The target is the immunity protein Imm1 from Streptoalloteichus, or possibly one domain of it: MAHQLEVYYEFEHDDEPVVVATPEQAGEVLERMRAAYAGRRPVMAQVVIAGSTGFEHLHVGVDGEVGVVSFTGPAGGFHSLGDPAPGEVTFYYGGHNRELPANARVPLADVKHAMAEFLTSGGKRPSCLRWQPMAMM

The starting binder is a nanobody: QVQLVESGGGLVQAGGSLRLSCAASGSVSSIDIIGWYRQAPGKERELVAAIIYSLGKIYYADSVKGRFTISRDNAKNTVYLQMNSLKPEDTAVYYCAALVLSRSVYYWGQGTQVTVSS

Modelled complex:
Amino acid sequence: MAHQLEVYYEFEHDDEPVVVATPEQAGEVLERMRAAYAGRRPVMAQVVIAGSTGFEHLHVGVDGEVGVVSFTGPAGGFHSLGDPAPGEVTFYYGGHNRELPANARVPLADVKHAMAEFLTSGGKRPSCLRWQPMAMM
Amino acid sequence: QVQLVESGGGLVQAGGSLRLSCAASGSVSSIDIIGWYRQAPGKERELVAAIIYSLGKIYYADSVKGRFTISRDNAKNTVYLQMNSLKPEDTAVYYCAALVLSRSVYYWGQGTQVTVSS
């Protein structure tokens, strides 16, 4: 079964999301996000499997040559885990700022691989990354 | 900050119904996902039902589909779980949980006990 992603990173996408049908297109949309926000601010997209009734979804952020990934599923929320770093990083998302731990940053190539794996697996948490749980309060 | 207060739990005979309420307060406009988990003694917490605002979707666990309905009253900032055709296996503490993506934080209520007697 071939899956597609719906990707949302601009307000207009609420009506017409960016459709991704192949791993190559996943990389292309991340490059478009990077280019659109170059010199402005890091940007984040919401990513879902088109037509899915499942709980799983992904958020992907781009900041130059690095990015972040968050996965939300029935077992909880998770961020990518990269090199140690203190503090937070901030991404523009839906007209708001979203904070993530600074150690969630990974190379953009890893964000591309994760998004492609989310597509091909039909919404499973990408295995190509290390993960840390989101905070609980 | 978000605060969640559950109510509506109790003792009910199998086949009966209960309606749980989760009143949300504080930064409620920041909530991206809100829903219900349950935990029976000696078991892991299980996601039961959720409203995913960012996706416009409602999720149900297979074990409750057709029996439980999640809904929201936006004016009251309250989420409900209507539980019908209750079974002893539904006995658990039910927790309201909210994910605020801007802070990357899950907020949890204190839980409400549901006991279904045979």
């Amino acid at each position: 079964m071939a899956h597609q992603l719906e990707v949302y990173y601009e307000f207009e996408h609420d009506d017409e999301p960016v459709v991704v049908a192949t791993p190559e297109q996943a990389g292309e949309v991340l490059e478009r996000m990077r280019a659109a926000y170059a010199g402005r601010r890091p940007v984040m997209a919401q990513v879902v499997i088109a037509g899915s009734t499942g709980f799983e979804h992904l958020h992907v952020g781009v900041d130059g040559e690095v990015g972040v990934v968050s996965f939300t599923g029935p077992a909880g929320g998770f961020h990518s885990l990269g090199d140690p770093a203190p503090g937070e990083v901030t991404f523009y998302y839906g007209g708001h700022n979203r904070e993530l731990p600074a150690n969630a940053r990974v190379p953009l190539a890893d964000v591309k691989h994760a998004m492609a794996e989310f597509l091909t697996s039909g919404g499973k948490r990408p295995s190509c990354l290390r993960w840390q749980p989101m905070a609980m309060m | 900050q978000v605060q969640l207060v559950e109510s509506g739990g109790g003792l009910v005979q199998a086949g009966g119904s209960l309606r749980l309420s989760c009143a949300a307060s504080g930064s409620v406009s920041s909530i991206d996902i809100i829903g219900w988990y349950r935990q029976a003694p000696g078991k892991e917490r299980e996601l039961v039902a959720a409203i995913i605002y960012s996706l416009g979707k409602i999720y149900y666990a297979d074990s409750v589909k057709g029996r439980f309905t999640i809904s929201r009253d936006n004016a009251k900032n309250t989420v409900y779980l209507q539980m019908n055709s209750l079974k002893p296996e539904d006995t658990a503490v039910y927790y309201c949980a909210a994910l605020v993506l801007s802070r990357s934080v899950y907020y949890w209520g204190q839980g409400t006990q549901v006991t279904v007697s045979s």

Positions are numbered sequentially along each chain, without an antibody numbering scheme. All structures and outcomes here are computed, not measured, and may be mistaken.

The site spans several target strands and their neighboring loops. At the start, the binder's I33, L47, I52 and Y59 gather around target F55, while its CDR2 loop reaches target Q46, V48 and S52. Its CDR3 and the following W108 make backbone hydrogen bonds with target R98, E99, A135 and M137. Each candidate is built on the current lead, initially this starting nanobody, and compared with it.

The first candidate changes S to Y at position 54 in CDR2, where serine hydrogen-bonds to target Q46. The predicted effect on binding is neutral, and the lead stands. Tyrosine lies against target Q46, H57 and H59 and hydrogen-bonds to H57, while binder S104 gains a bond to target H79. There seems to be room for a ring, but its contacts may only repay the lost Q46 bond.

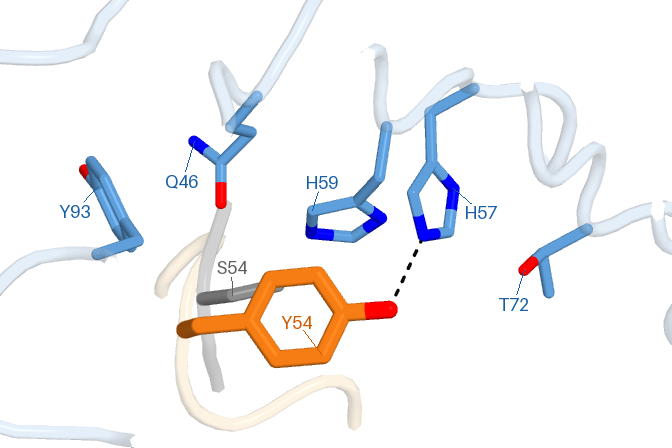
S to Y at position 54 near target Q46, H57 and H59, with the old side chain gray, the new one orange and target residues blue. Throughout, dashed lines are the polar contacts of just the one model drawn; the description keeps to bonds found in a majority of the models.

The next candidate combines I to R at position 33 with K to D at position 57. The isoleucine rests on target F55, and the lysine bonds to the backbone of target S52. In the model, this variant seems to bind far less strongly than the current lead, and no reliable complex emerges. Arginine brings charge into a hydrophobic cluster, and aspartate cannot donate lysine's hydrogen bond, so either could be responsible.

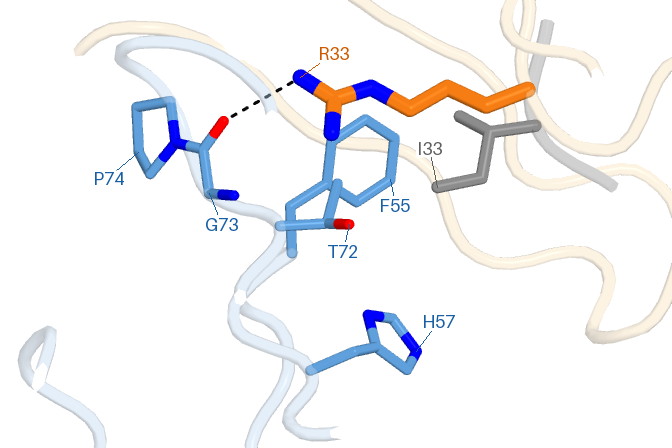
I to R at position 33, with target F55, H57 and P74.

Two CDR3 replacements follow, L to R at position 99 and Y to M at position 106. The leucine only grazes target T72 and M134. The tyrosine contacts target G76 and M136 and pairs its backbone with A135 and M137. The variant is predicted to be about as able to bind as before, and is not kept. Methionine preserves the backbone pairing without the ring's packing. Arginine bonds to target H57 and T72 but sits near the like charge of target R98, and binder L101 shifts from target H59 and R98 to Y93 and H96. Gains and losses may cancel.

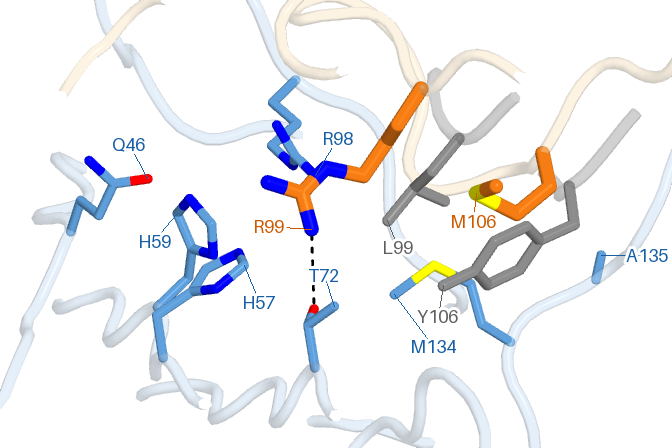
L to R at position 99 and Y to M at position 106, with target H57, T72, R98 and A135.

Another pair is Y to R at position 59 and S to V at position 104. The tyrosine leans on target F55, and the serine bonds to the backbone of target E99. After these replacements, predicted affinity is much lower, and the binder cannot be placed with confidence. Losing an aromatic partner for F55 could explain this, as could putting a branched side chain into a close backbone contact.

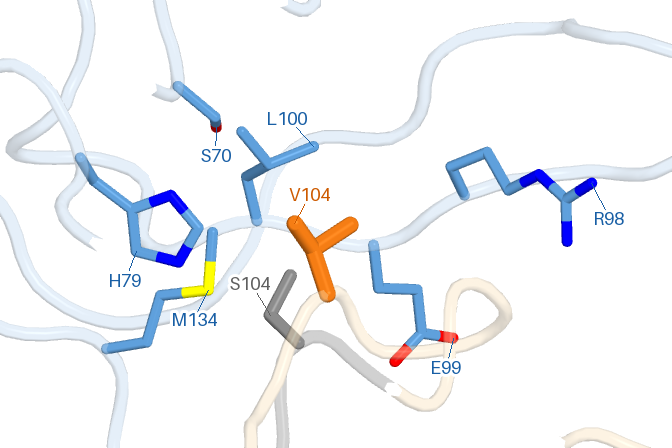
S to V at position 104, with target H79, R98, E99 and L100.

In CDR2, S to D at position 54 comes with L to A at position 55. The serine bonds to target Q46, and the leucine covers target Q46 and V48. In silico, the pair should lower affinity sharply, and the binding arrangement becomes uncertain. Alanine probably leaves V48 uncovered, and aspartate may be costly to shield from water, but their effects cannot be separated.

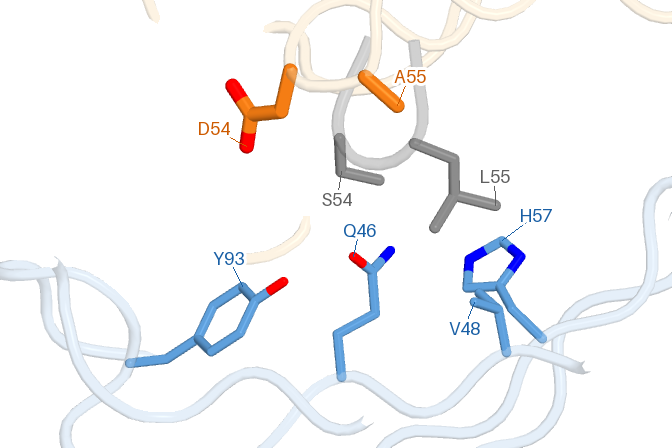
S to D at position 54 and L to A at position 55, with target Q46 and V48.

Y to R at position 106 is tried alone, replacing the ring that contacts target G76 and M136. The computed verdict is strongly unfavorable, with no dependable placement on the target. Methionine was tolerated here in an earlier pair, so the ring itself seems dispensable. The likelier problem is a charge on this largely nonpolar surface.

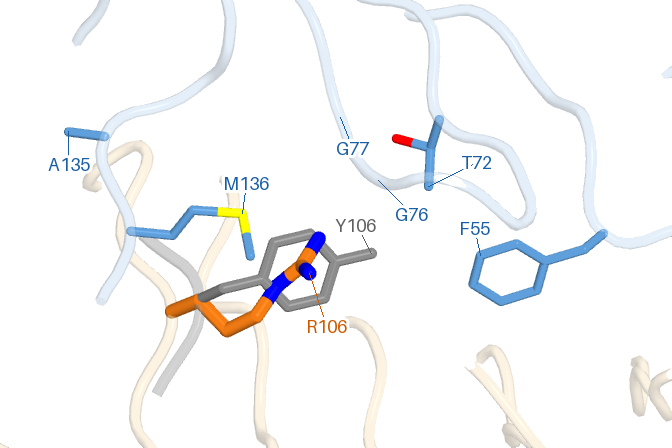
Y to R at position 106, with target G76, G77, A135 and M136.

Next is A to M at position 50, where alanine only brushes target F55. The variant is expected to bind less strongly than the current lead. Methionine does pack against F55, so the contacts alone do not explain the loss. A longer side chain may crowd a ring that already has close neighbors.

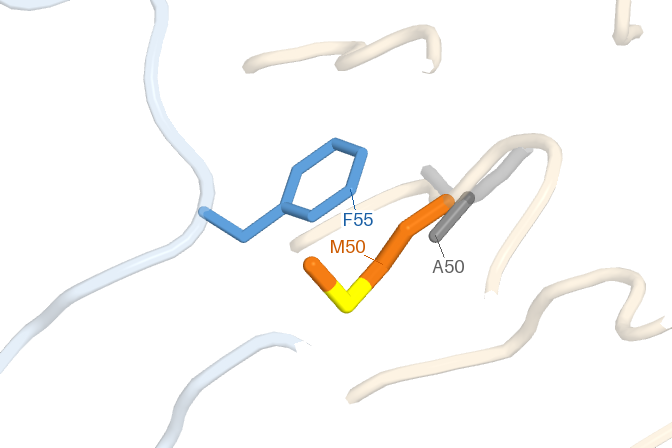
A to M at position 50, beside target F55.

The following candidate joins L to I at position 55 with L to Q at position 99. The first leucine lies on target Q46 and V48, and the second is at the margin of target T72 and M134. The pair is predicted to leave the binder far better able to bind, and this becomes the current lead.

Glutamine bonds to target T72 and packs against M134, while isoleucine touches Q46 and V48 only lightly. Binder L47 and V100 gain backbone bonds to target P74 and R98, respectively, and binder R45 meets target M136. Binder L101 gives up its packing on target H59 and R98. Glutamine plausibly offers T72 a polar partner without arginine's repulsion from R98, though neither replacement is tested alone.

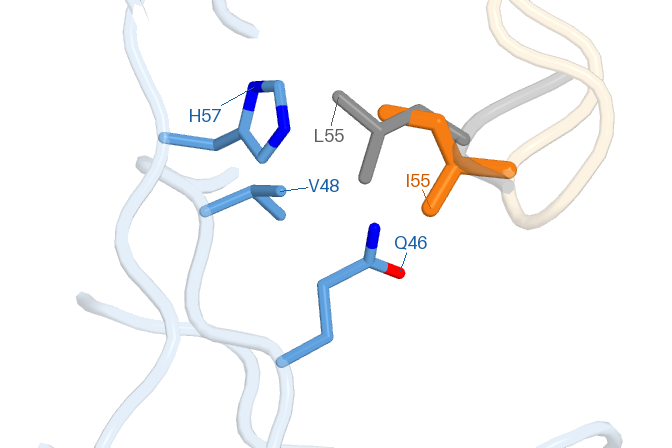
L to I at position 55, with target Q46, V48 and H57.

On this lead, L to I at position 101 is paired with Y to W at position 107. The leucine now sits against target Y93 and H96, with a backbone bond to R98, and the tyrosine rests on target M137. With these replacements, modelled affinity is lower. Both new residues keep the same partners, so the contacts offer no clear explanation.

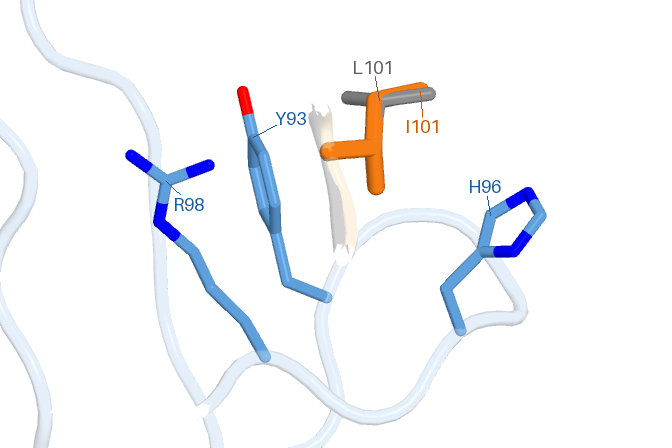
L to I at position 101, with target Y93, H96 and R98.

I to R at position 33 returns, now with R to L at position 103. The isoleucine contacts target F55, while the arginine only skims target E88, R98, E99 and M137. In silico, affinity should fall steeply, and no convincing complex forms. Both candidates carrying binder R33 behave this way, which suggests that charge is unwelcome beside F55, although each contains a second replacement.

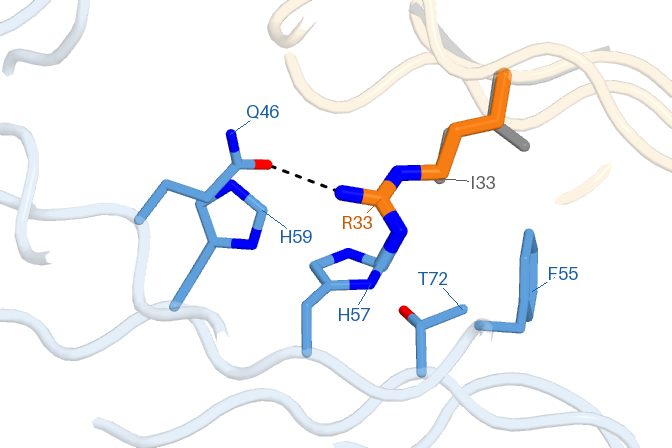
I to R at position 33, with target F55, H57 and H59.

S to G at position 102 is then combined with S to K at position 104. Both serines pair their backbones with target E99, and S104 also bonds to target H79 and R98 and touches target L100. The prediction is strongly unfavorable, and the binder's position is unresolved. Glycine may loosen the loop, or lysine may be too long and too close to the positive R98.

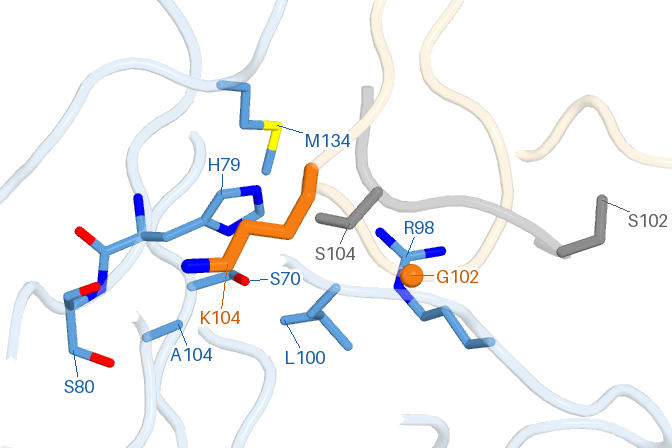
S to G at position 102 and S to K at position 104, laid onto the earlier design's pose near target H79, R98 and L100.

The next candidate has A to Y at position 50 and Y to W at position 107. In the current lead, these residues pack against target F55 and M137, respectively. The modelled variant appears to bind far less strongly. Tryptophan stays on M137, and the new tyrosine both packs against and bonds to target F55 and H57. Although other contacts also form, binder I33 and I52 lose their hold on F55. As with methionine, bulk at position 50 seems to disturb this cluster, though tryptophan may share the blame.

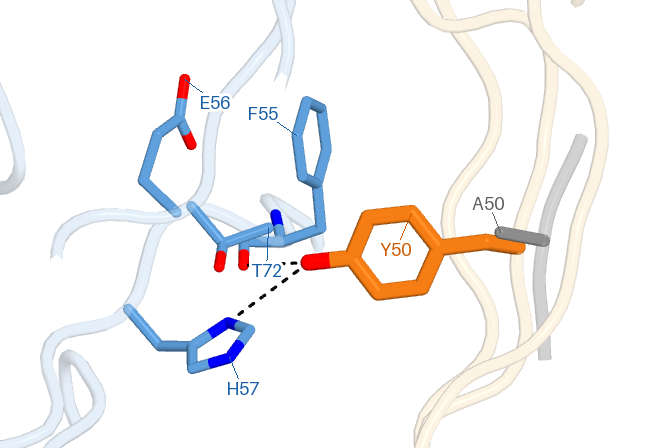
A to Y at position 50, with target F55, E56 and H57.

S to A at position 102 alters a residue whose backbone pairs with target E99. The binder is predicted to remain about as able to bind, so the lead is unchanged. Alanine keeps that pairing and touches target H96, while binder L47 loses its bond to target P74. The backbone appears to matter more here than the hydroxyl.

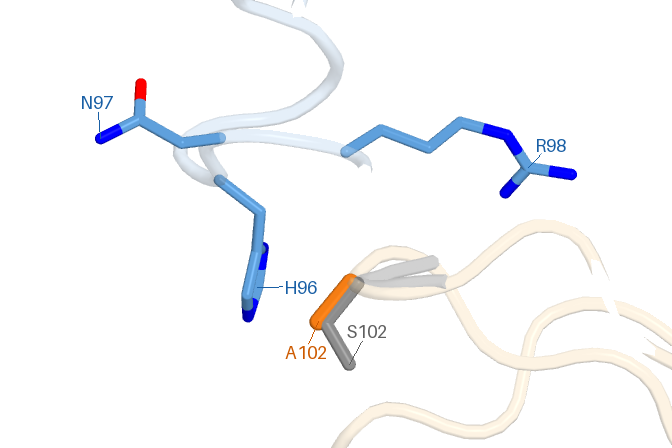
S to A at position 102, with target H96, N97 and R98.

K to R at position 57 comes with S to G at position 104. The lysine bonds to the backbone of target S52 and G54, and the serine contacts target H79, R98, E99 and L100. After both replacements, predicted affinity is higher, making this the current lead. Arginine lies on target V48 and bonds to the backbone of target I49 and S52. Glycine retains the backbone bonds to H79 and E99, while some contacts elsewhere, with target P74, G76 and M136, lapse. Arginine's broad hydrogen-bonding group or glycine's freedom to bend could supply the gain.

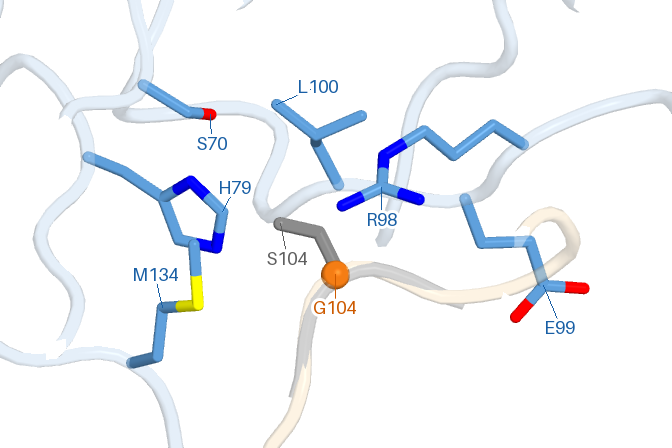
S to G at position 104, with target H79, R98, E99 and L100.

D to E at position 32 lengthens a CDR1 residue that scarcely reaches target Q46, H59 and Y93. In silico, this should raise affinity, and it is carried forward. Glutamate hydrogen-bonds to those residues, packs against Y93 and forms a salt bridge with target R98, while binder I33 gains contact with target H57. The charge is unchanged, so the benefit probably comes from the extra methylene bringing the carboxylate within reach.

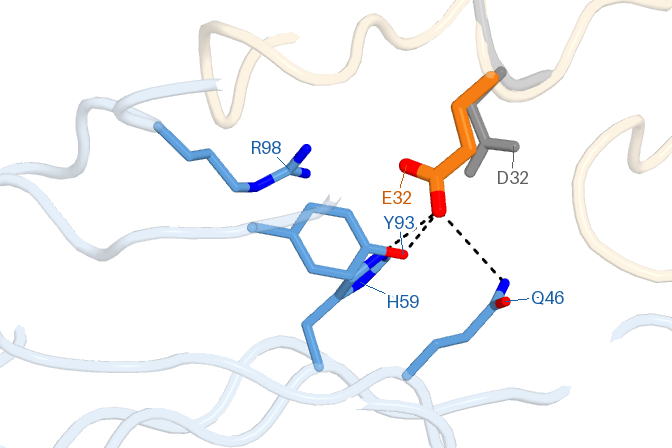
D to E at position 32, with target Q46, H59, Y93 and R98.

G to S at position 104 restores the original residue where glycine's backbone bonds to target H79 and E99. The computed effect is unfavorable, so glycine stays. Serine keeps those bonds and adds contact with target L100, so the contacts do not account for the loss. This reversal shows that glycine itself helps in the model, perhaps by letting the loop settle with less strain.

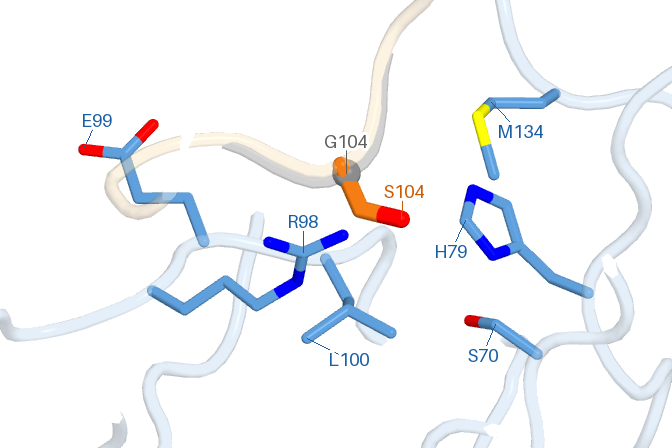
G to S at position 104, with target H79, E99 and L100.

The best design carries E32, I55, R57, Q99 and G104. It is predicted to bind far better than the starting nanobody, with a confidently modelled interface.

Its sequence is: QVQLVESGGGLVQAGGSLRLSCAASGSVSSIEIIGWYRQAPGKERELVAAIIYSIGRIYYADSVKGRFTISRDNAKNTVYLQMNSLKPEDTAVYYCAAQVLSRGVYYWGQGTQVTVSS

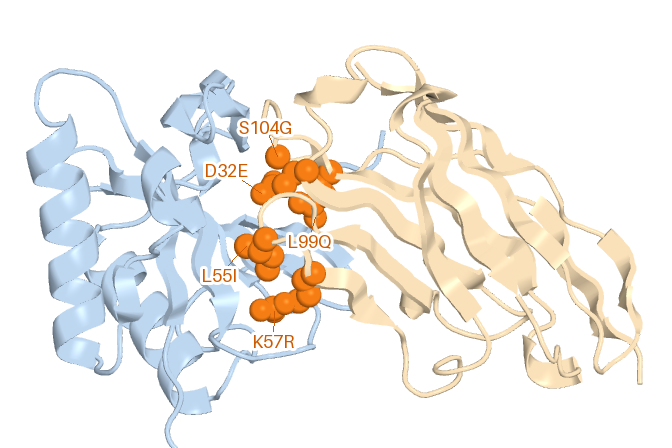
The final complex, with the target pale blue, the binder pale orange and side chains that differ from the start as orange spheres.

For this target, the predictions favor surrounding its F55 with hydrophobic and aromatic residues at binder positions 33, 47, 52 and 59, while keeping position 50 small. They favor glutamate at binder position 32, long enough to reach target Q46, H59, Y93 and R98. Glutamine at 99 beside target T72, isoleucine at 55 near target V48 and arginine at 57 beside the target's S52 loop also belong to the preferred design, though each arrived in a pair.

Along the binder's CDR3, the predictions favor preserving backbone bonds to target H79, R98, E99, A135 and M137. That goes with leucine at 101, serine or alanine at 102, glycine at 104 and uncharged, largely nonpolar residues from 105 to 108. They argue against bulk at 50 and arginine at 106 and, less certainly, against charge beside target F55, larger side chains at 104 and tryptophan at 107. Extra contacts alone do not ensure a better prediction, especially when they displace packing that already fits.